# Fitting a nanobody to holo-[acyl-carrier-protein] synthase

How can a binder cover exposed hydrophobic side chains while satisfying the charges and backbone groups among them? This site on bacterial holo-[acyl-carrier-protein] synthase poses that problem, mixing phenylalanine, methionine and leucine with lysine, arginine and glutamate. All structures and binding outcomes here are computed predictions, not assay results.

Target: MIIGIGNDIFEVTRMKRELERDGESLKRQLFTPREIVYCESKRYPERHFAARFAAKEALLKALSTGLTTEMSWHEVEIQNKQNGQPFFMLSGKILETANRLGANKLFLSLSHTEEWASANVILES

Starting nanobody: QVQLVETGGGLVQAGGSLRLSCAASGNIDGIIQMGWFRQAPGKQRELVAAIRGDGGIDYADSVKGRFTISRDNTKGSVYLQMNSLKPEDTAVYYCAALVLLVDGASEYYWGRGTQVTVSS

Computed backbone of the complex, before any changes:
Amino acid sequence: MIIGIGNDIFEVTRMKRELERDGESLKRQLFTPREIVYCESKRYPERHFAARFAAKEALLKALSTGLTTEMSWHEVEIQNKQNGQPFFMLSGKILETANRLGANKLFLSLSHTEEWASANVILES
Amino acid sequence: QVQLVETGGGLVQAGGSLRLSCAASGNIDGIIQMGWFRQAPGKQRELVAAIRGDGGIDYADSVKGRFTISRDNTKGSVYLQMNSLKPEDTAVYYCAALVLLVDGASEYYWGRGTQVTVSS
Repeated sequence: MIIGIGNDIFEVTRMKRELERDGESLKRQLFTPREIVYCESKRYPERHFAARFAAKEALLKALSTGLTTEMSWHEVEIQNKQNGQPFFMLSGKILETANRLGANKLFLSLSHTEEWASANVILES
Repeated sequence: QVQLVETGGGLVQAGGSLRLSCAASGNIDGIIQMGWFRQAPGKQRELVAAIRGDGGIDYADSVKGRFTISRDNTKGSVYLQMNSLKPEDTAVYYCAALVLLVDGASEYYWGRGTQVTVSS
């Protein structure tokens, strides 16, 4: 049974601008060290950062919650299989929230172009 | 599919220790995280501890310093060493495993739970 759906679209040039303006502070706030290493290994890092942020937003939408004061962006980490397929690694209060809502199966799809990143999340029980 | 079996629960006096074990069987190659949740009567299920395939560990604040999660290098097994137990630790403890599926989804599998009762 589908219990949640989330979608988010994020402008790649906005991500690039925000990260350049705020230096490393915003990057470290939004992304884990593992995510930063992954994204910076890519030819166009800003596309991958934008896609990951879109994924985190899409997950929160699917959970019907915002980022509460007890939650951190680091509690949602996007990783990739060897074949490039993305998946969520959840921790902390976000993991607890997903479990409480009965979100046992998580689907994640990412896409990006030069200008846009998109993420789709489906949660099933 | 993954099956999880918890052992090690029981009755213990406050201040005592217990060691919970969880054995995974079936298609365990896709397990990327294992952990323990607990649920006391009338309360919501809460995270106790989780351990990632890459070694990352997450503890609930209420158990930090008292509980230790670990895994067996022979894989498919996770343990929870519970020291300095308190009556508020009384709950059914569930093992959970996050499995990365071939179709790109990830899915949590749950054990049937084991009762831990801490008497004063």

Numbering is sequential along each chain, not by an antibody scheme. Each candidate mutates the baseline, the best nanobody so far. Residues belong to the binder unless marked as the target's.

## V102→R and D103→G

What happens when CDR3 gains an arginine and trades an aspartate for glycine?

Result: The pair is expected to help and becomes the baseline. Both positions only graze the target, before and after. Nearby, G104 gains a backbone hydrogen bond with target L108, and E107 a salt bridge with target K105, although A105 stops packing on that lysine. Glycine may let the loop settle differently, but neither mutation is tested alone.

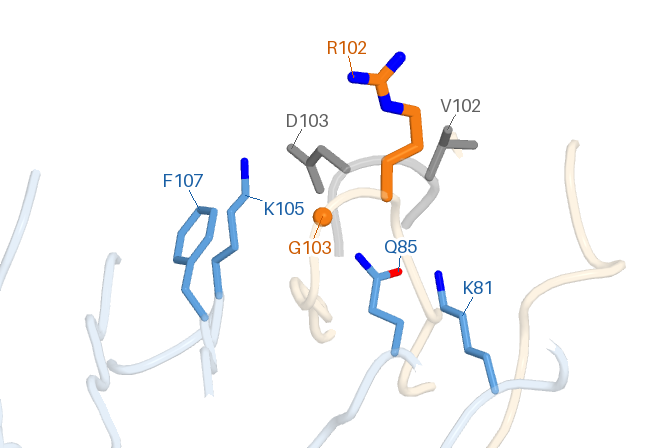
V102→R and D103→G, with old side chains gray, new ones orange, and target K81, Q85, K105 and F107 blue. Only one of the repeated predictions is pictured each time, with dashes for its possible hydrogen bonds; the description keeps to bonds found in a majority of the models.

## L101→W and S106→W

How does CDR3 respond to tryptophan at both positions?

Result: This is expected to hurt greatly, so the baseline stays. L101 and S106 normally hydrogen-bond through their backbones to target K81 and L106, respectively. The mutant cannot be placed reliably, so crowding by the large rings is only a guess.

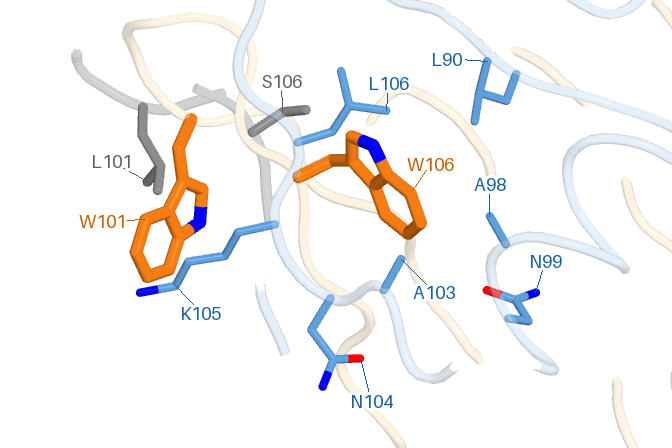
L101→W and S106→W, with target L90, N99, K105 and L106.

## L98→Y and S106→W

What if the tryptophan at 106 comes with a tyrosine at CDR3 position 98?

Result: The combination is expected to hurt badly and is dropped. In the baseline, L98 brushes target F88 and M89; the mutant's placement is too uncertain to read contacts. Suspicion falls on S106→W, shared with the previous candidate.

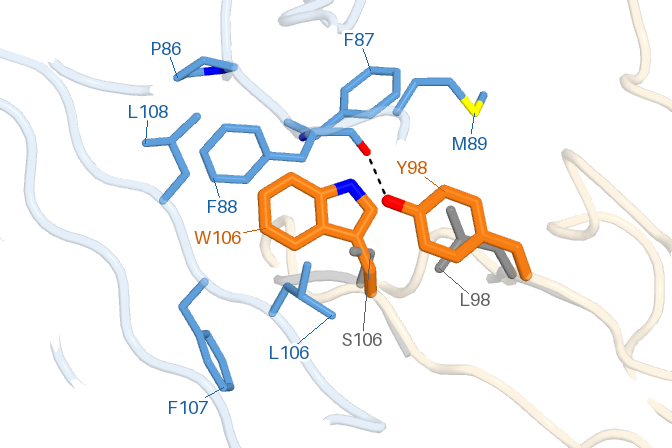
L98→Y and S106→W, with target F88, M89, L106 and F107.

## I32→F and Y108→M

What follows when CDR1 gains an aromatic ring and CDR3 gives one up?

Result: These mutations are expected to hurt severely and are discarded. F32 keeps isoleucine's contact with target F87 but loses target M89. Y108 lies against target L95, N104 and L106 and pairs with the asparagine's backbone, whereas M108 merely grazes that asparagine. Q33 also loses its hydrogen bond to target L90. Either mutation could be responsible.

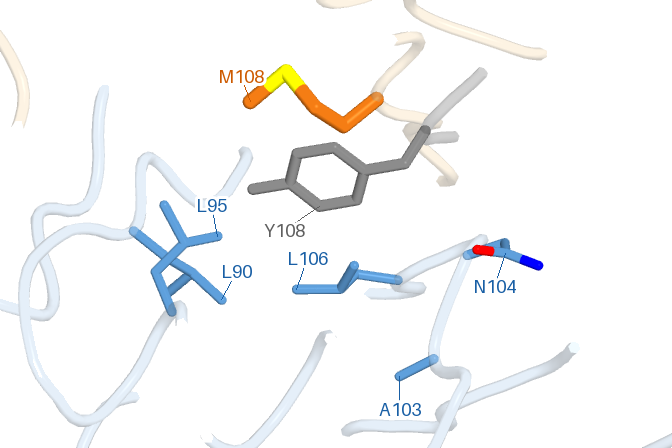
Y108→M, with target L95, N104 and L106.

## L100→M

How does an unbranched hydrophobic side chain compare with this CDR3 leucine?

Result: Methionine is expected to hurt greatly, and leucine stays. Both rest against target K81 and F87, so direct contacts do not explain the gap. Elsewhere, L47 loses its backbone hydrogen bond to target E96, and E107 its salt bridge. Leucine's branched shape may seat the whole nanobody better.

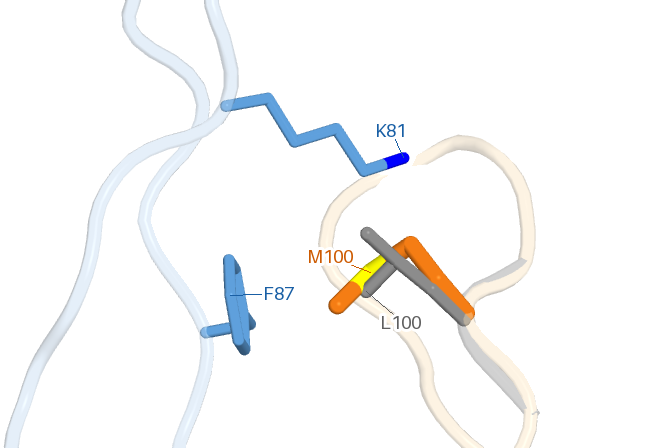
L100→M, with target K81 and F87.

## D58→H

What does histidine do in place of this CDR2 aspartate?

Result: It is expected to hurt, so D58 remains. Aspartate hydrogen-bonds to the backbone of target G92, which histidine only skims. L47 also shifts its packing from target G92 to target E96. A compact carboxylate probably suits this loop's backbone better than a ring.

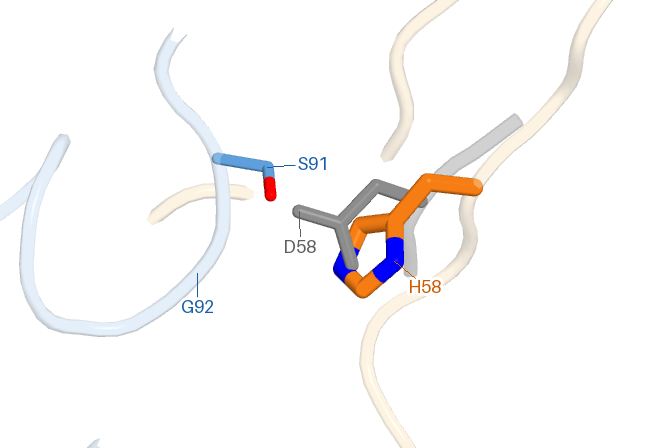
D58→H, with target S91 and G92.

## R52→T

What comes of making this CDR2 arginine short and neutral?

Result: The mutation is expected to hurt a great deal and is rejected. R52 forms a salt bridge with target E77, despite lying near the positive target R34. Threonine keeps the packing on target M89 but loses both charge interactions, suggesting that the attraction outweighs the repulsion.

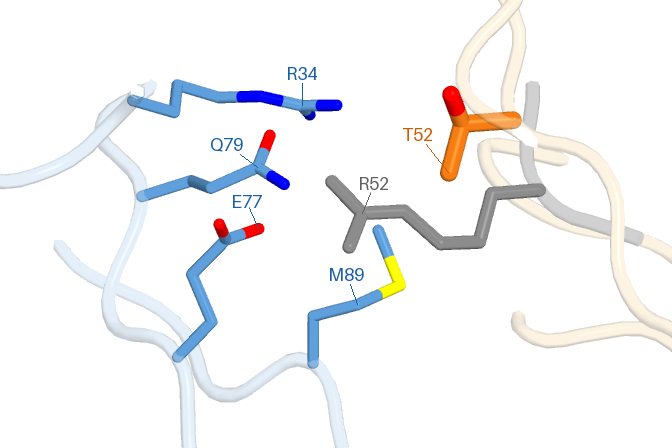
R52→T, with target R34, E77 and M89.

## G103→P

How does CDR3 fare with rigid proline replacing its new glycine?

Result: Proline is expected to hurt, and glycine is retained. P103 presses against target Q85, which glycine hardly reaches, while E107 loses its salt bridge with target K105. The loop may need a backbone shape here that proline restricts.

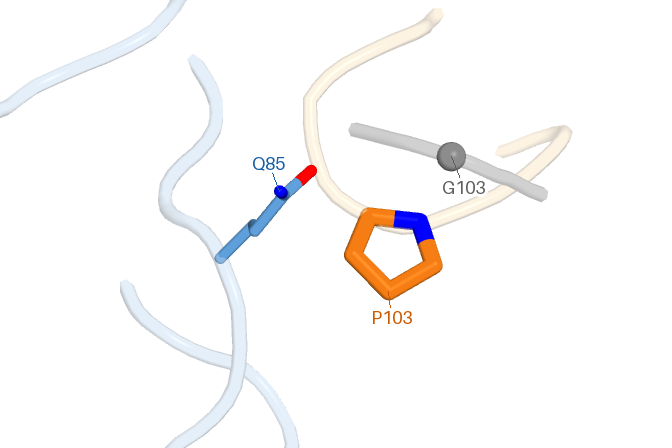
G103→P beside target Q85, with the old binder overlaid on the new pose.

## I32→M and L100→V

What if one hydrophobic side chain lengthens while another shortens?

Result: Together they are expected to hurt, leaving the baseline unchanged. V100 keeps leucine's contacts with target K81 and F87, but M32, like F32, loses target M89. New hydrogen bonds form in CDR3, while framework F37 and L47 lose packing on target N99 and L95, respectively. The mutations' separate effects are unknown.

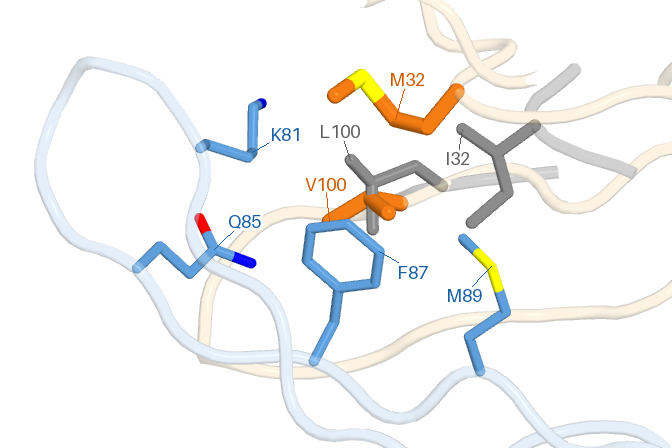
I32→M and L100→V, with target K81, F87 and M89.

## L98→Y

What does this tyrosine do on its own?

Result: It is expected to help and joins the baseline. Where leucine only brushes target F88 and M89, tyrosine packs against both and hydrogen-bonds to the phenylalanine's backbone. A ring tipped with a hydroxyl seems to suit this mixed surface. The gain implicates S106→W in the earlier pairing, and it comes despite losing the E107 salt bridge, which therefore looks dispensable.

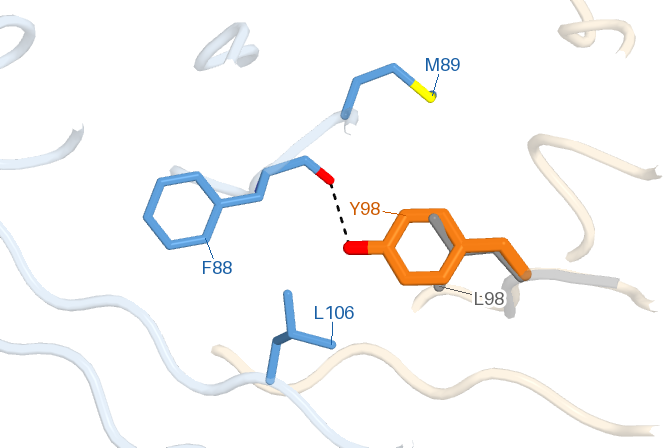
L98→Y, with target F88, M89 and L106.

## I32→V and G104→P

What is the effect of trimming the CDR1 isoleucine and putting proline at 104?

Result: This candidate is expected to help, and both mutations carry forward. V32 keeps target M89 and releases target F87, the reverse of F32 and M32. P104 retains the backbone bond with target L108 but loses the one to target Q85. G103 now bonds to target K81 and A105 rests on target K105, while Y98 leaves target M89. Proline may stabilize a useful loop shape, though the credit cannot be divided.

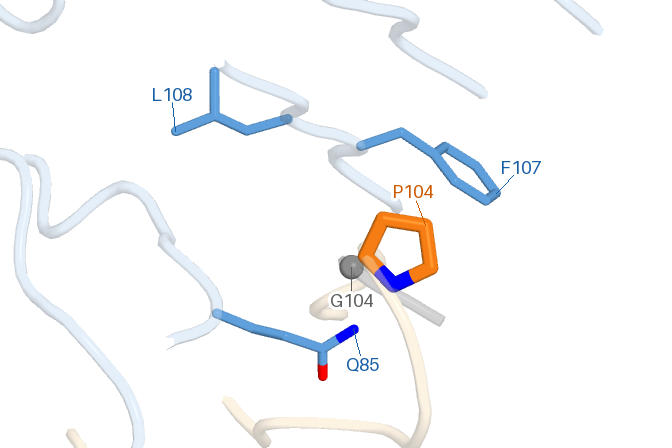
G104→P, with target Q85, F107 and L108.

## P104→I and Y108→F

What if that proline becomes isoleucine and Y108 sheds its hydroxyl?

Result: The pair is expected to make little difference, so the baseline stands. I104 trades the backbone bond with target L108 for packing on target F107, perhaps an even exchange. F108 preserves tyrosine's contacts with target L95, N104 and L106.

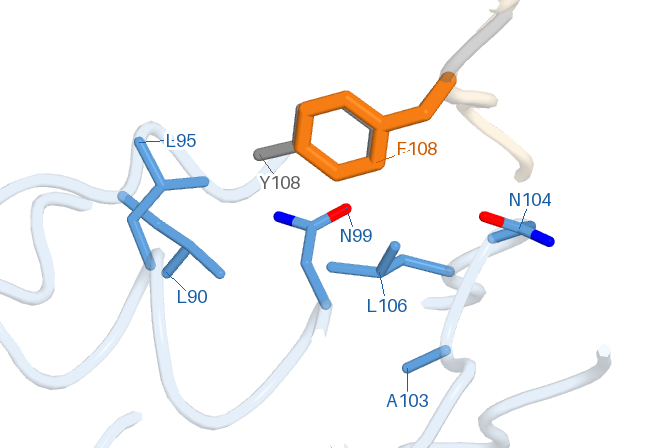
Y108→F, with target L95, N104 and L106.

## E107→R

Does reversing this CDR3 charge matter?

Result: It is expected neither to help nor to hurt, and E107 stays. Glutamate has no salt bridge in this baseline, and both side chains simply lie against target K105. That contact probably depends on their hydrocarbon portions more than their charge.

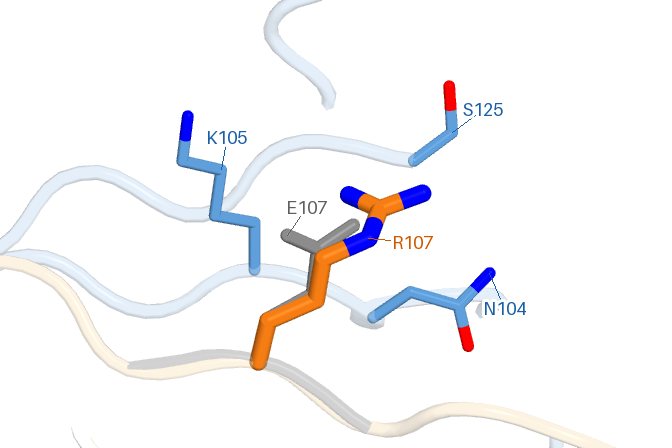
E107→R, with target N104, K105 and S125.

## Q33→L and R102→N

What happens when a CDR1 amide turns hydrophobic and a CDR3 arginine turns neutral?

Result: The mutations are expected to hurt and are set aside. L33 still packs against target M89 but cannot make glutamine's hydrogen bond to the backbone of target L90. Framework R45 and L47 also lose contacts. Position 102 grazes target K81 either way, making Q33→L the likelier, though unproven, cause.

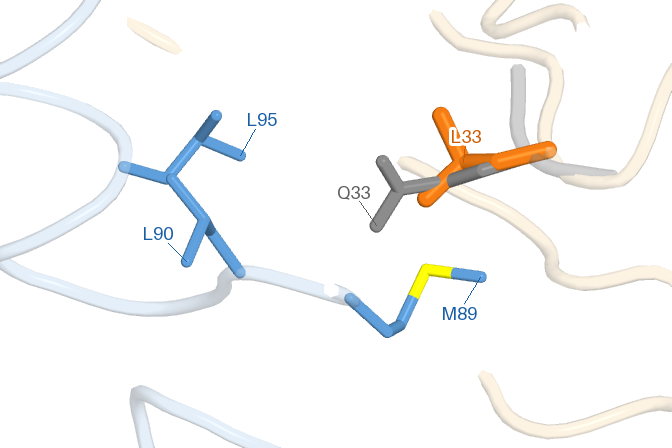
Q33→L, with target M89, L90 and L95.

## G53→I and Y108→F

How does phenylalanine at 108 fare alongside added bulk in CDR2?

Result: The expected effect is neutral, and neither mutation is kept. Position 53 makes no lasting target contact as glycine or isoleucine. F108 again matches tyrosine's packing and backbone bond, suggesting that the hydroxyl contributes little.

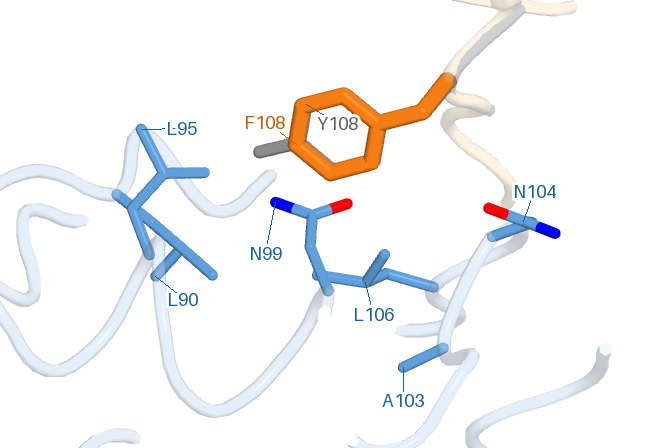
Y108→F, with target L90, L95, N104 and L106.

## Y108→W

What does a larger ring do here?

Result: Tryptophan is expected to leave binding about the same, so tyrosine stays. W108 holds target L95 and N104, with extra backbone bonding to the latter, but loses target L106. Framework contacts are both gained and lost. The position appears tolerant of different aromatic rings.

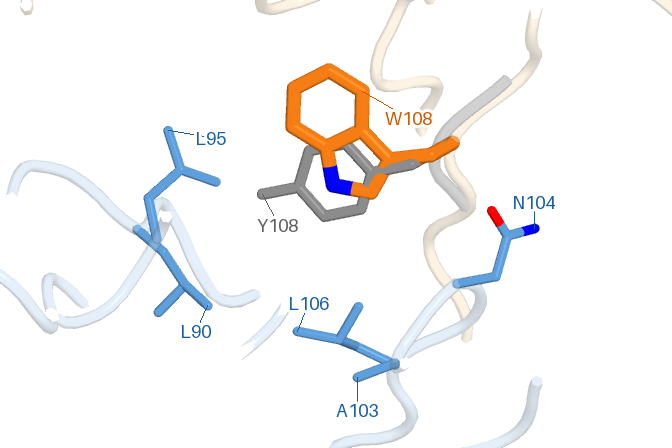
Y108→W, with target L95, N104 and L106.

## The design with I32→V, L98→Y, V102→R, D103→G and G104→P

The best design overall carries these mutations. Its interface is confidently modelled, and it is predicted to bind far better than the starting nanobody.

Final nanobody: QVQLVETGGGLVQAGGSLRLSCAASGNIDGIVQMGWFRQAPGKQRELVAAIRGDGGIDYADSVKGRFTISRDNTKGSVYLQMNSLKPEDTAVYYCAAYVLLRGPASEYYWGRGTQVTVSS

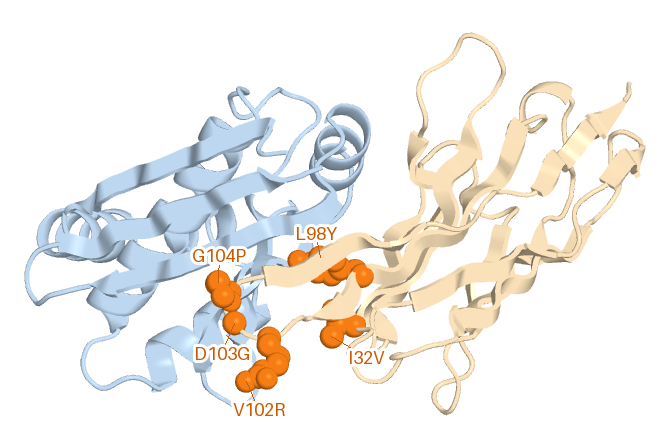
The final complex, with the target pale blue, the binder pale orange, and side chains that differ from the start as orange spheres.

## What this target wants from a binder

The predictions favor polar side chains that reach the target's backbone: Q33 to target L90, D58 to target G92, and Y98 to target F88. They also favor R52 paired with target E77, beside the D54 salt bridge to target R34.

For packing, they favor leucine at 100, an aromatic ring at 108, and probably a compact branched residue at 32 against target M89. CDR3 positions 104, 106 and 108 pair backbone to backbone with a target strand, and the best loop has glycine at 103 and proline at 104. Framework F37, L47 and W110 cover the target's helix, though no candidate varies them.

The changes to avoid are tryptophan at 106, methionine at 100, proline at 103, and removal of the polar contacts at 52, 58 and probably 33. Positions 53 and 107 appear to leave more freedom.